Interviewer: The target is a polymerase beta nucleotidyltransferase domain-containing protein from Bacillota, possibly just one domain of it.

Target sequence: MLQWKIFSEPFMNANRIFPLQQKRVKQMVDYLSQDPNVQSITIFGSSITPQCHNESDLDMYVEIKEDKRFIHTYFDFLYDLWTNYTVDDQMLKEIQTKGVKVYERDAAG

Starting nanobody, numbered sequentially along the chain: QVQLVESGGALVQPGGSLRLSCAASGFDVSDVAVRWYRQAPGKEREWVAGMNPGPDYASYEDSVKGRFTISRDDARNTVYLQMNSLKPEDTAVYYCNVKYSGEYWGQGTQVTVSS

Computed backbone of the complex, before any changes:
């Protein structure tokens, strides 16, 4: 299991995120977790591998309660966002096999 | 039902300009990051430009910065690549790309820059 030093503010499983992406993931977690519709956030793709670099995409799977559109705000990095309502079976298998959960809402809410 | 259709590729002289279009259907271009890639003969496909679904962030490969501009028209559900100061090195098939339910590519449009 690949692990790295944490260079960002803390979040769930930050040591499993490539260092260059840790601050970006923290920014996304902070923004998205403010929406009570968001139940969990999972990072996959290059951001959890040693092949990650400065221009690597930030690939996120966001589990939501209701199928509502996100309000997108400004970020100075590219990101890709799938939900449990948009993801196809092939992509979901990758997420389930290799993904790293970085946020999960308390069930007792 | 997701489809991407590129158009606008042509033969142009060095220093010329072209505007490529990517007409999207089956999803809204405002909901996803959109990207342009290109593939020159005998080379691997390379990323050219991308923009976020949110406000005003676009990113470019170093060799095209200042010459190319990515944009979108949400009402027409279309992505554009404005290419200025074209060089022979820009000769390639240009593809638009989105990651929606999975990863989708258009068929590509040929840009040839030659005197």

Designer: All structures and binding outcomes here are predictions from modeled complexes, not measurements.

Interviewer: What does Y100->W do in the binder's CDR3?

Designer: Computed binding is essentially unchanged. Like tyrosine, tryptophan rests against target T86 and makes a backbone hydrogen bond to target W82. The larger ring finds no new partner, and the parent stays.

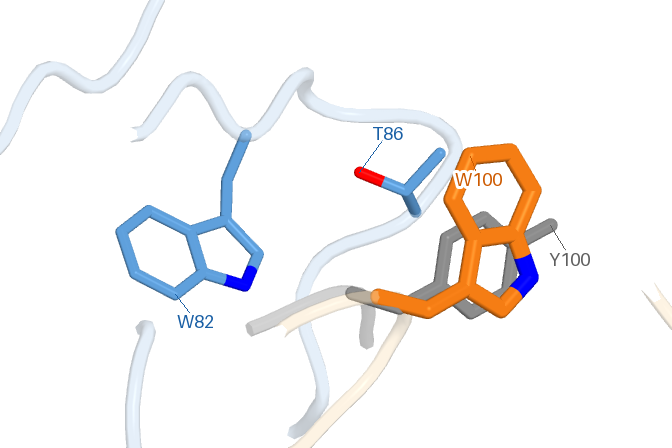
Y100->W beside target W82 and T86, with the old side chain gray, the new one orange and target residues blue. Each close-up shows one of several predicted models, with close polar atoms joined by dashes; only those that persist from model to model count as bonds in the text.

Interviewer: And next door, S101->R?

Designer: Predicted affinity is lower. Serine's backbone hydrogen-bonds to that of target D88, whereas arginine bonds to the backbone of target Y85 and touches T86. Binder K99 also loses its contacts with target D59 and its packing against D80, and binder Y100 its bond to W82. The long side chain seems to shift the loop.

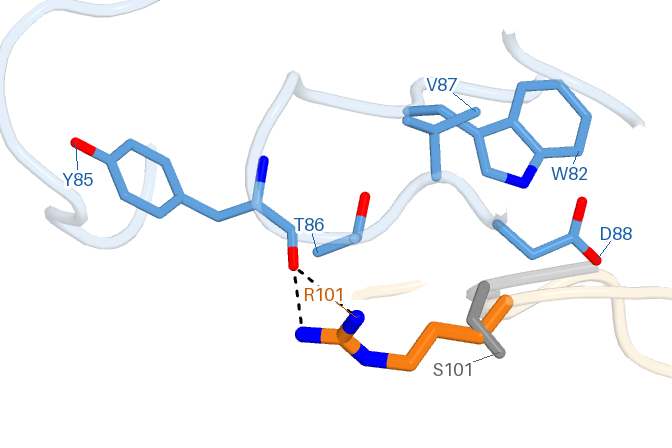
S101->R with target W82, Y85, T86, V87 and D88.

Interviewer: How does P53->F fare in CDR2?

Designer: It is predicted to destabilize the complex severely. Both residues lie against target H72 and Y79, and binder S59 loses touch with target L78. That small change hardly explains the drop, though proline's compact, rigid ring may help shape the loop.

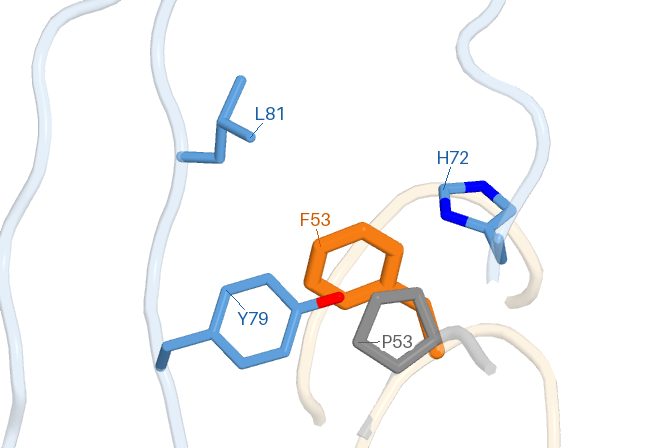
P53->F with target H72, Y79 and L81.

Interviewer: What about S30->R in CDR1?

Designer: Computed binding goes up, and this variant becomes the parent. Serine only grazes target R69 and H72. Arginine puts a positive charge near R69, normally unfavorable, and binder K99 loses its salt bridge to target D59. The contacts don't explain the gain.

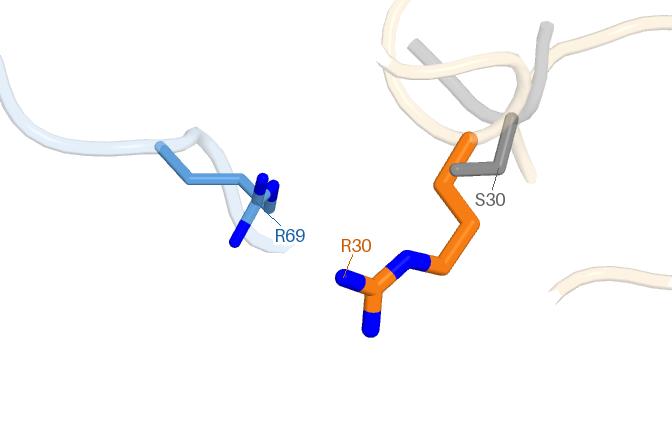
S30->R near target R69.

Interviewer: With R30 in place, what happens with N52->T in CDR2?

Designer: It scores below the parent. Asparagine hydrogen-bonds to the target backbone at F75, F77 and Y79 while nestling against L78 and Y79. Threonine keeps the packing but none of those bonds, probably because its short hydroxyl side chain cannot stand in for an amide.

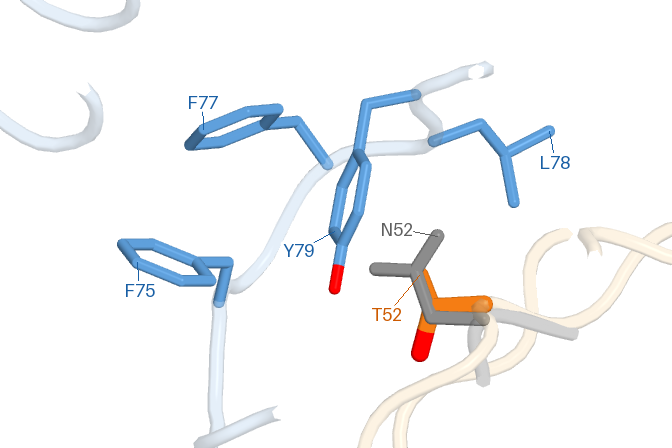
N52->T with target F75, F77, L78 and Y79.

Interviewer: And Y57->T in the same loop?

Designer: By the model, it is less likely to bind. Tyrosine spreads across the target from Y74 to L78 and hydrogen-bonds to the backbone of D76. Threonine reaches only Y74, which binder P55 no longer touches. Binder W47 meets target L78 and binder K99 regains target D59, apparently too little to replace the ring.

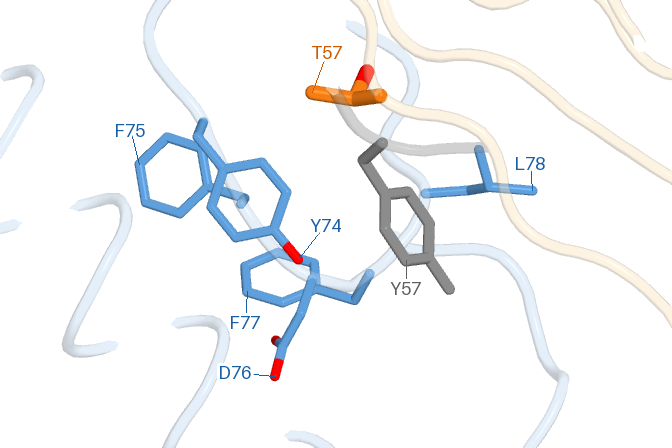
Y57->T along target Y74, F75, D76, F77 and L78.

Interviewer: What comes of Y100->P in CDR3?

Designer: Predicted affinity is far lower. Tyrosine's contacts with target W82 and T86 vanish, and proline finds no lasting partner. Binder K99 loses its salt bridge to target D80 and its packing against W82. In CDR1, R30 engages target R69 and H72 while D31 stops resting against R69. Proline restricts the backbone and lacks an amide hydrogen, so it may distort CDR3 and shift the whole binder.

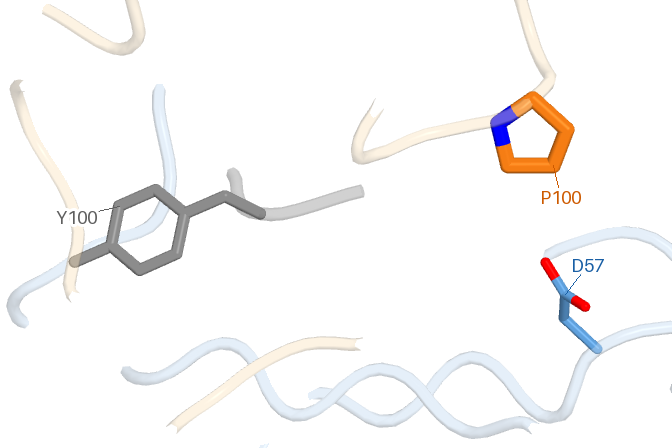
Y100->P with target D57, the old binder laid onto the new pose.

Interviewer: How does P53->F do now that the parent carries R30?

Designer: Again it scores far below the parent. Phenylalanine keeps target H72 and Y79 and adds L81, while binder P55 also reaches H72. Extra contact evidently need not mean a better fit, and the loop may depend on proline's shape.

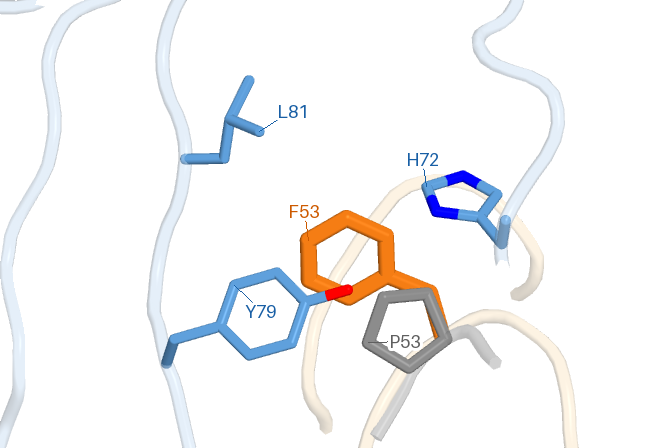
P53->F among target H72, Y79 and L81.

Interviewer: What does Y57->P give in CDR2?

Designer: Computed binding goes down sharply. Of tyrosine's target partners only Y74 remains, and the bond to D76 is gone. As with threonine, binder W47 gains target L78 and binder K99 gains target D59. The steeper fall may reflect backbone strain on top of the missing ring.

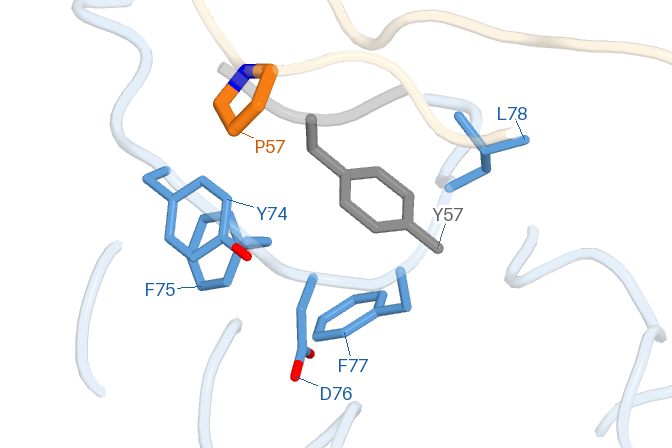
Y57->P with target Y74, F75, D76, F77 and L78.

Interviewer: And N52->D, also in CDR2?

Designer: It is much less likely to bind, by the model, which cannot place this variant reliably. Aspartate is about asparagine's size but cannot donate hydrogen bonds from its side chain. It would plausibly point a negative charge at the target backbone carbonyls around F75, F77 and Y79.

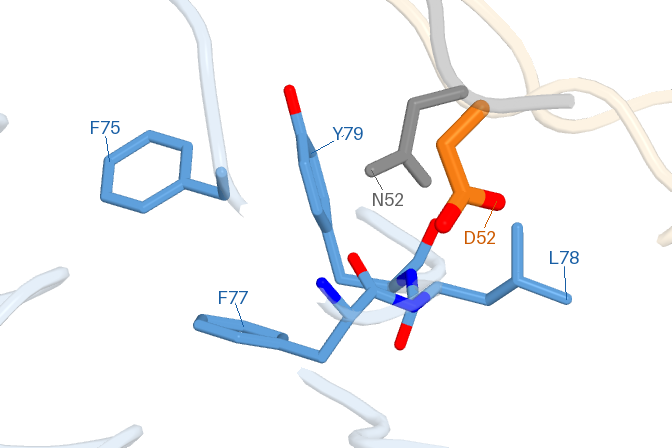
N52->D with target F75, F77, L78 and Y79, the variant laid onto the earlier design's pose.

Interviewer: What about G102->A in CDR3?

Designer: This edit is predicted to stabilize the complex, and it is carried forward with R30. Alanine, like glycine, only brushes target W82 and D88. Binder K99 recovers its salt bridge to target D59, while binder Y100 loses its backbone bond to W82. The benefit may be indirect, with a methyl group making the loop less floppy.

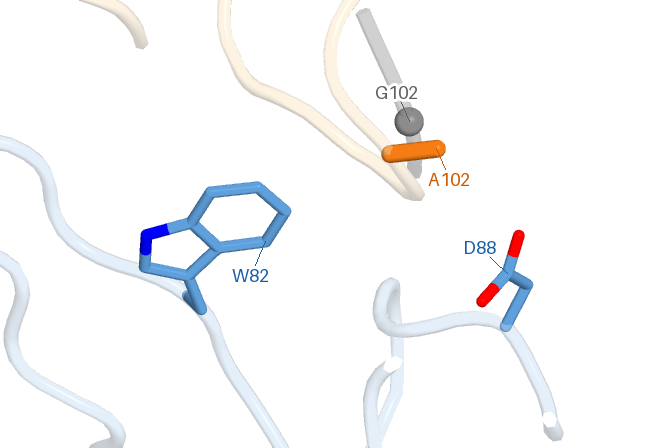
G102->A near target W82 and D88.

Interviewer: From that parent, how does R35->H fare at the end of CDR1?

Designer: Predicted affinity is lower. Arginine forms salt bridges with target D57 and D80, but histidine, shorter and mostly neutral, only hydrogen-bonds to D57. Binder K99 loses its bridge to that aspartate too. Binder S59 meets target L78 and binder Y100 regains target W82, yet this acidic patch seems to need a full positive charge.

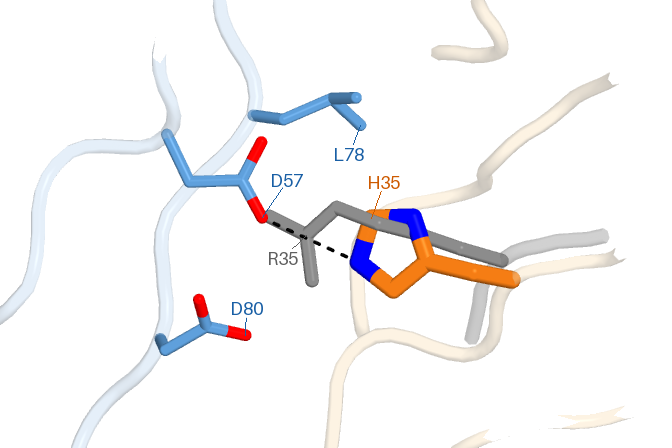
R35->H with target D57, L78 and D80.

Interviewer: And A102->V in CDR3?

Designer: It scores below the parent. Valine presses against target D88, which alanine only skims, and binder S59 gains target L78. A branched, greasy group may sit poorly beside a carboxylate or constrain the loop differently. The position seems to have use for a methyl but little more.

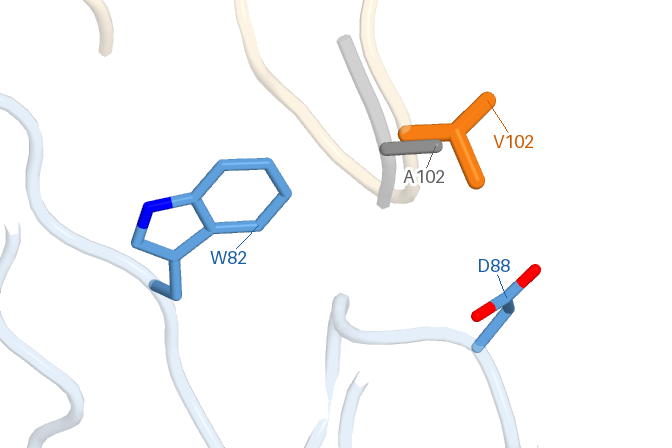
A102->V near target W82 and D88.

Interviewer: What happens with N52->L in CDR2?

Designer: It is predicted to destabilize the complex greatly. In this parent, asparagine bonds to the target backbone at F77 and Y79. Leucine keeps the packing against L78 and Y79 and adds F75, but its side chain cannot hydrogen-bond. Binder P53 loses target Y79 as binder P55 gains target H72. Covering polar backbone without satisfying it is probably costly.

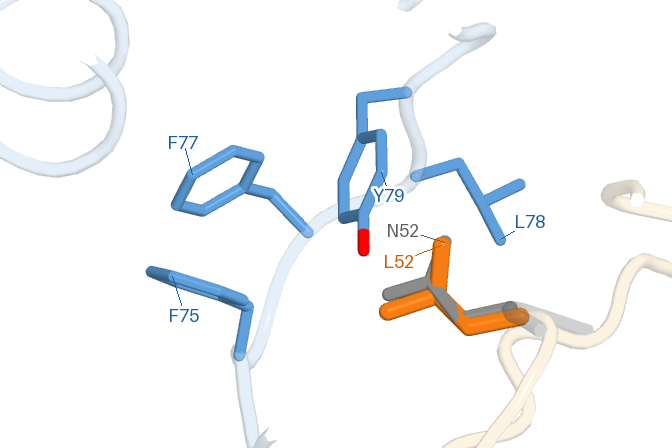
N52->L with target F75, F77, L78 and Y79.

Interviewer: How about R35->Y in CDR1?

Designer: Computed binding goes down. Tyrosine hydrogen-bonds to target D57 and D80 and leans on D80, and binder S59 picks up target L78. Arginine's partners are kept but its salt bridges are not, which, together with histidine, suggests that charge matters here.

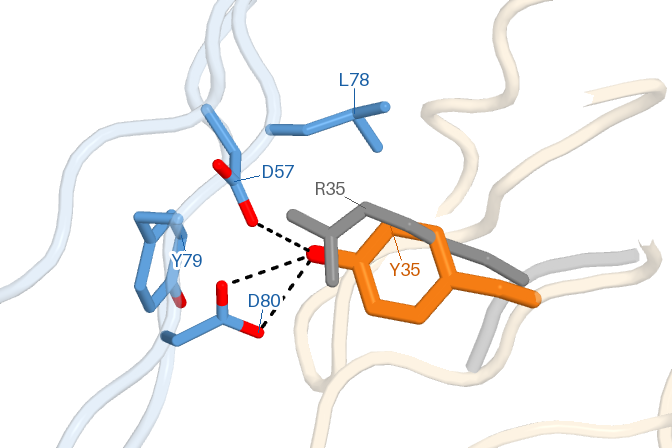
R35->Y with target D57, L78, Y79 and D80.

Interviewer: What does Y100->P do alongside A102?

Designer: It scores far below the parent. Tyrosine's contact with target T86 disappears, and proline holds nothing steadily. Binder K99 loses its bridge to target D57 and its packing against D80, and binder D31 its packing against target R69. Binder V32, A33 and N52 gain contacts with target W82, D80 and F75, respectively, suggesting a shifted pose. This parent already lacks Y100's bond to W82, so loop distortion is the likelier cause.

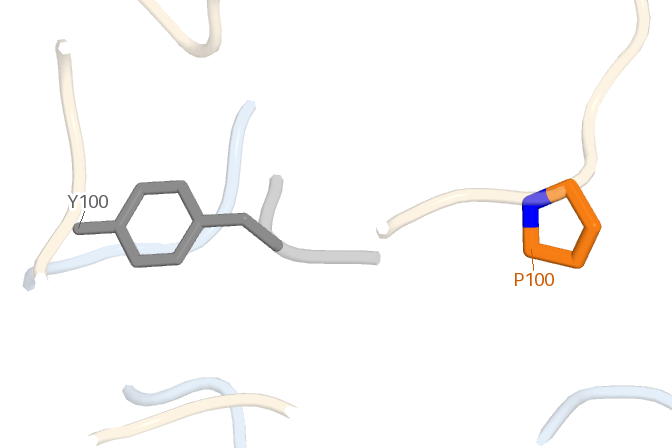
Y100->P, the old binder laid onto the new pose, with no target residue near enough to draw.

Interviewer: And N52->F in CDR2?

Designer: Predicted affinity is much lower, and no dependable bound arrangement emerges. Phenylalanine cannot supply asparagine's bonds to the target backbone at F77 and Y79, and its ring may be too bulky for the space.

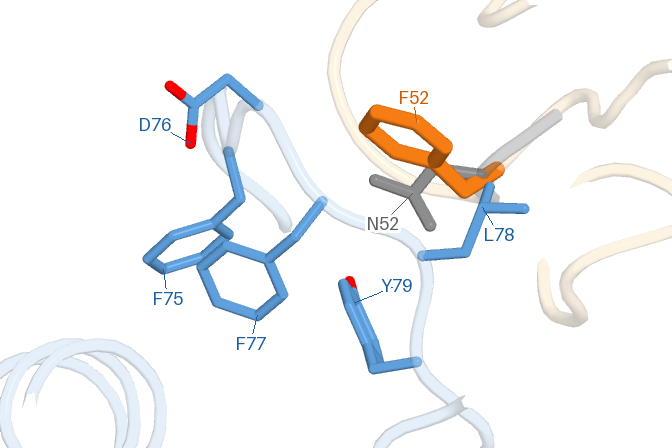
N52->F with target F75, D76, F77, L78 and Y79.

Interviewer: What comes of S101->Q in CDR3?

Designer: By the model, it is less likely to bind. The backbone bond to target D88 gives way to contact with T86, although binder Y100 regains its bond to target W82. Arginine loses the D88 bond too, so a small side chain probably lets the backbones meet.

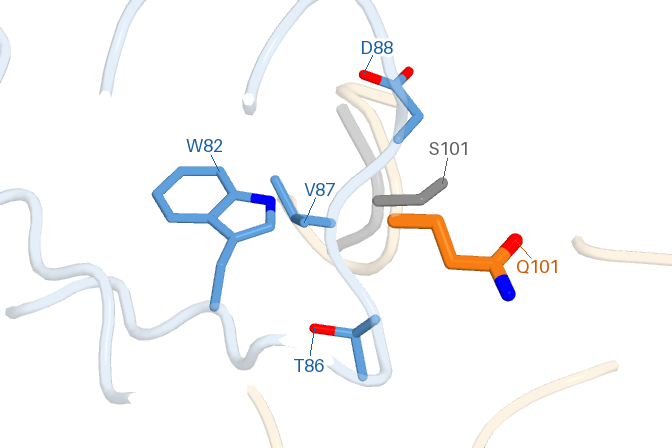
S101->Q with target W82, T86, V87 and D88.

Interviewer: Which design comes out best overall?

Designer: The one carrying S30->R and G102->A. It scores above the start in predicted binding, and its interface is modeled with confidence.

Final sequence: QVQLVESGGALVQPGGSLRLSCAASGFDVRDVAVRWYRQAPGKEREWVAGMNPGPDYASYEDSVKGRFTISRDDARNTVYLQMNSLKPEDTAVYYCNVKYSAEYWGQGTQVTVSS

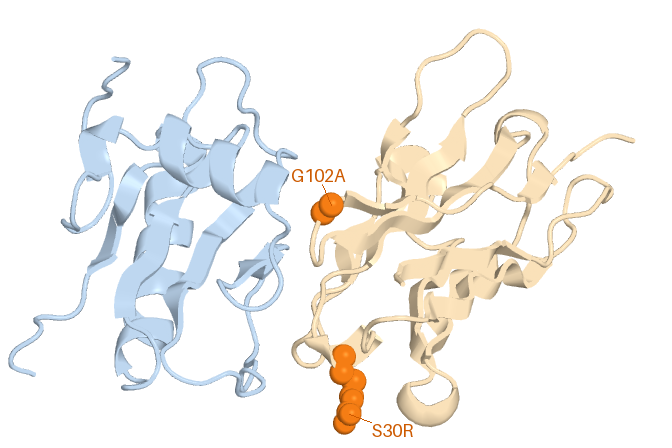
The whole final complex, with the target pale blue, the binder pale orange and the side chains that differ from the start as orange spheres.

Interviewer: So what does this target want from a binder?

Designer: Along the target stretch from H72 to Y79, the predictions favor a precisely shaped CDR2: asparagine at binder position 52 to bond with the backbone, proline at 53, and a broad tyrosine ring at 57. At the acidic patch of target D57, D59 and D80, they favor positive charge from binder R35, joined by K99. Binder D28 and D31 pair with target R69, though neither they nor K99 are tested by an edit.

In CDR3, they favor tyrosine or tryptophan at 100, a small serine at 101 for the backbone bond to target D88, and alanine at 102. Arginine at binder position 30 is favored for reasons that remain unclear. They argue against replacing binder N52, removing the charge at 35, putting proline at 57 or 100, and adding bulk at 53, 101 or beyond alanine at 102, even when that bulk makes new contacts.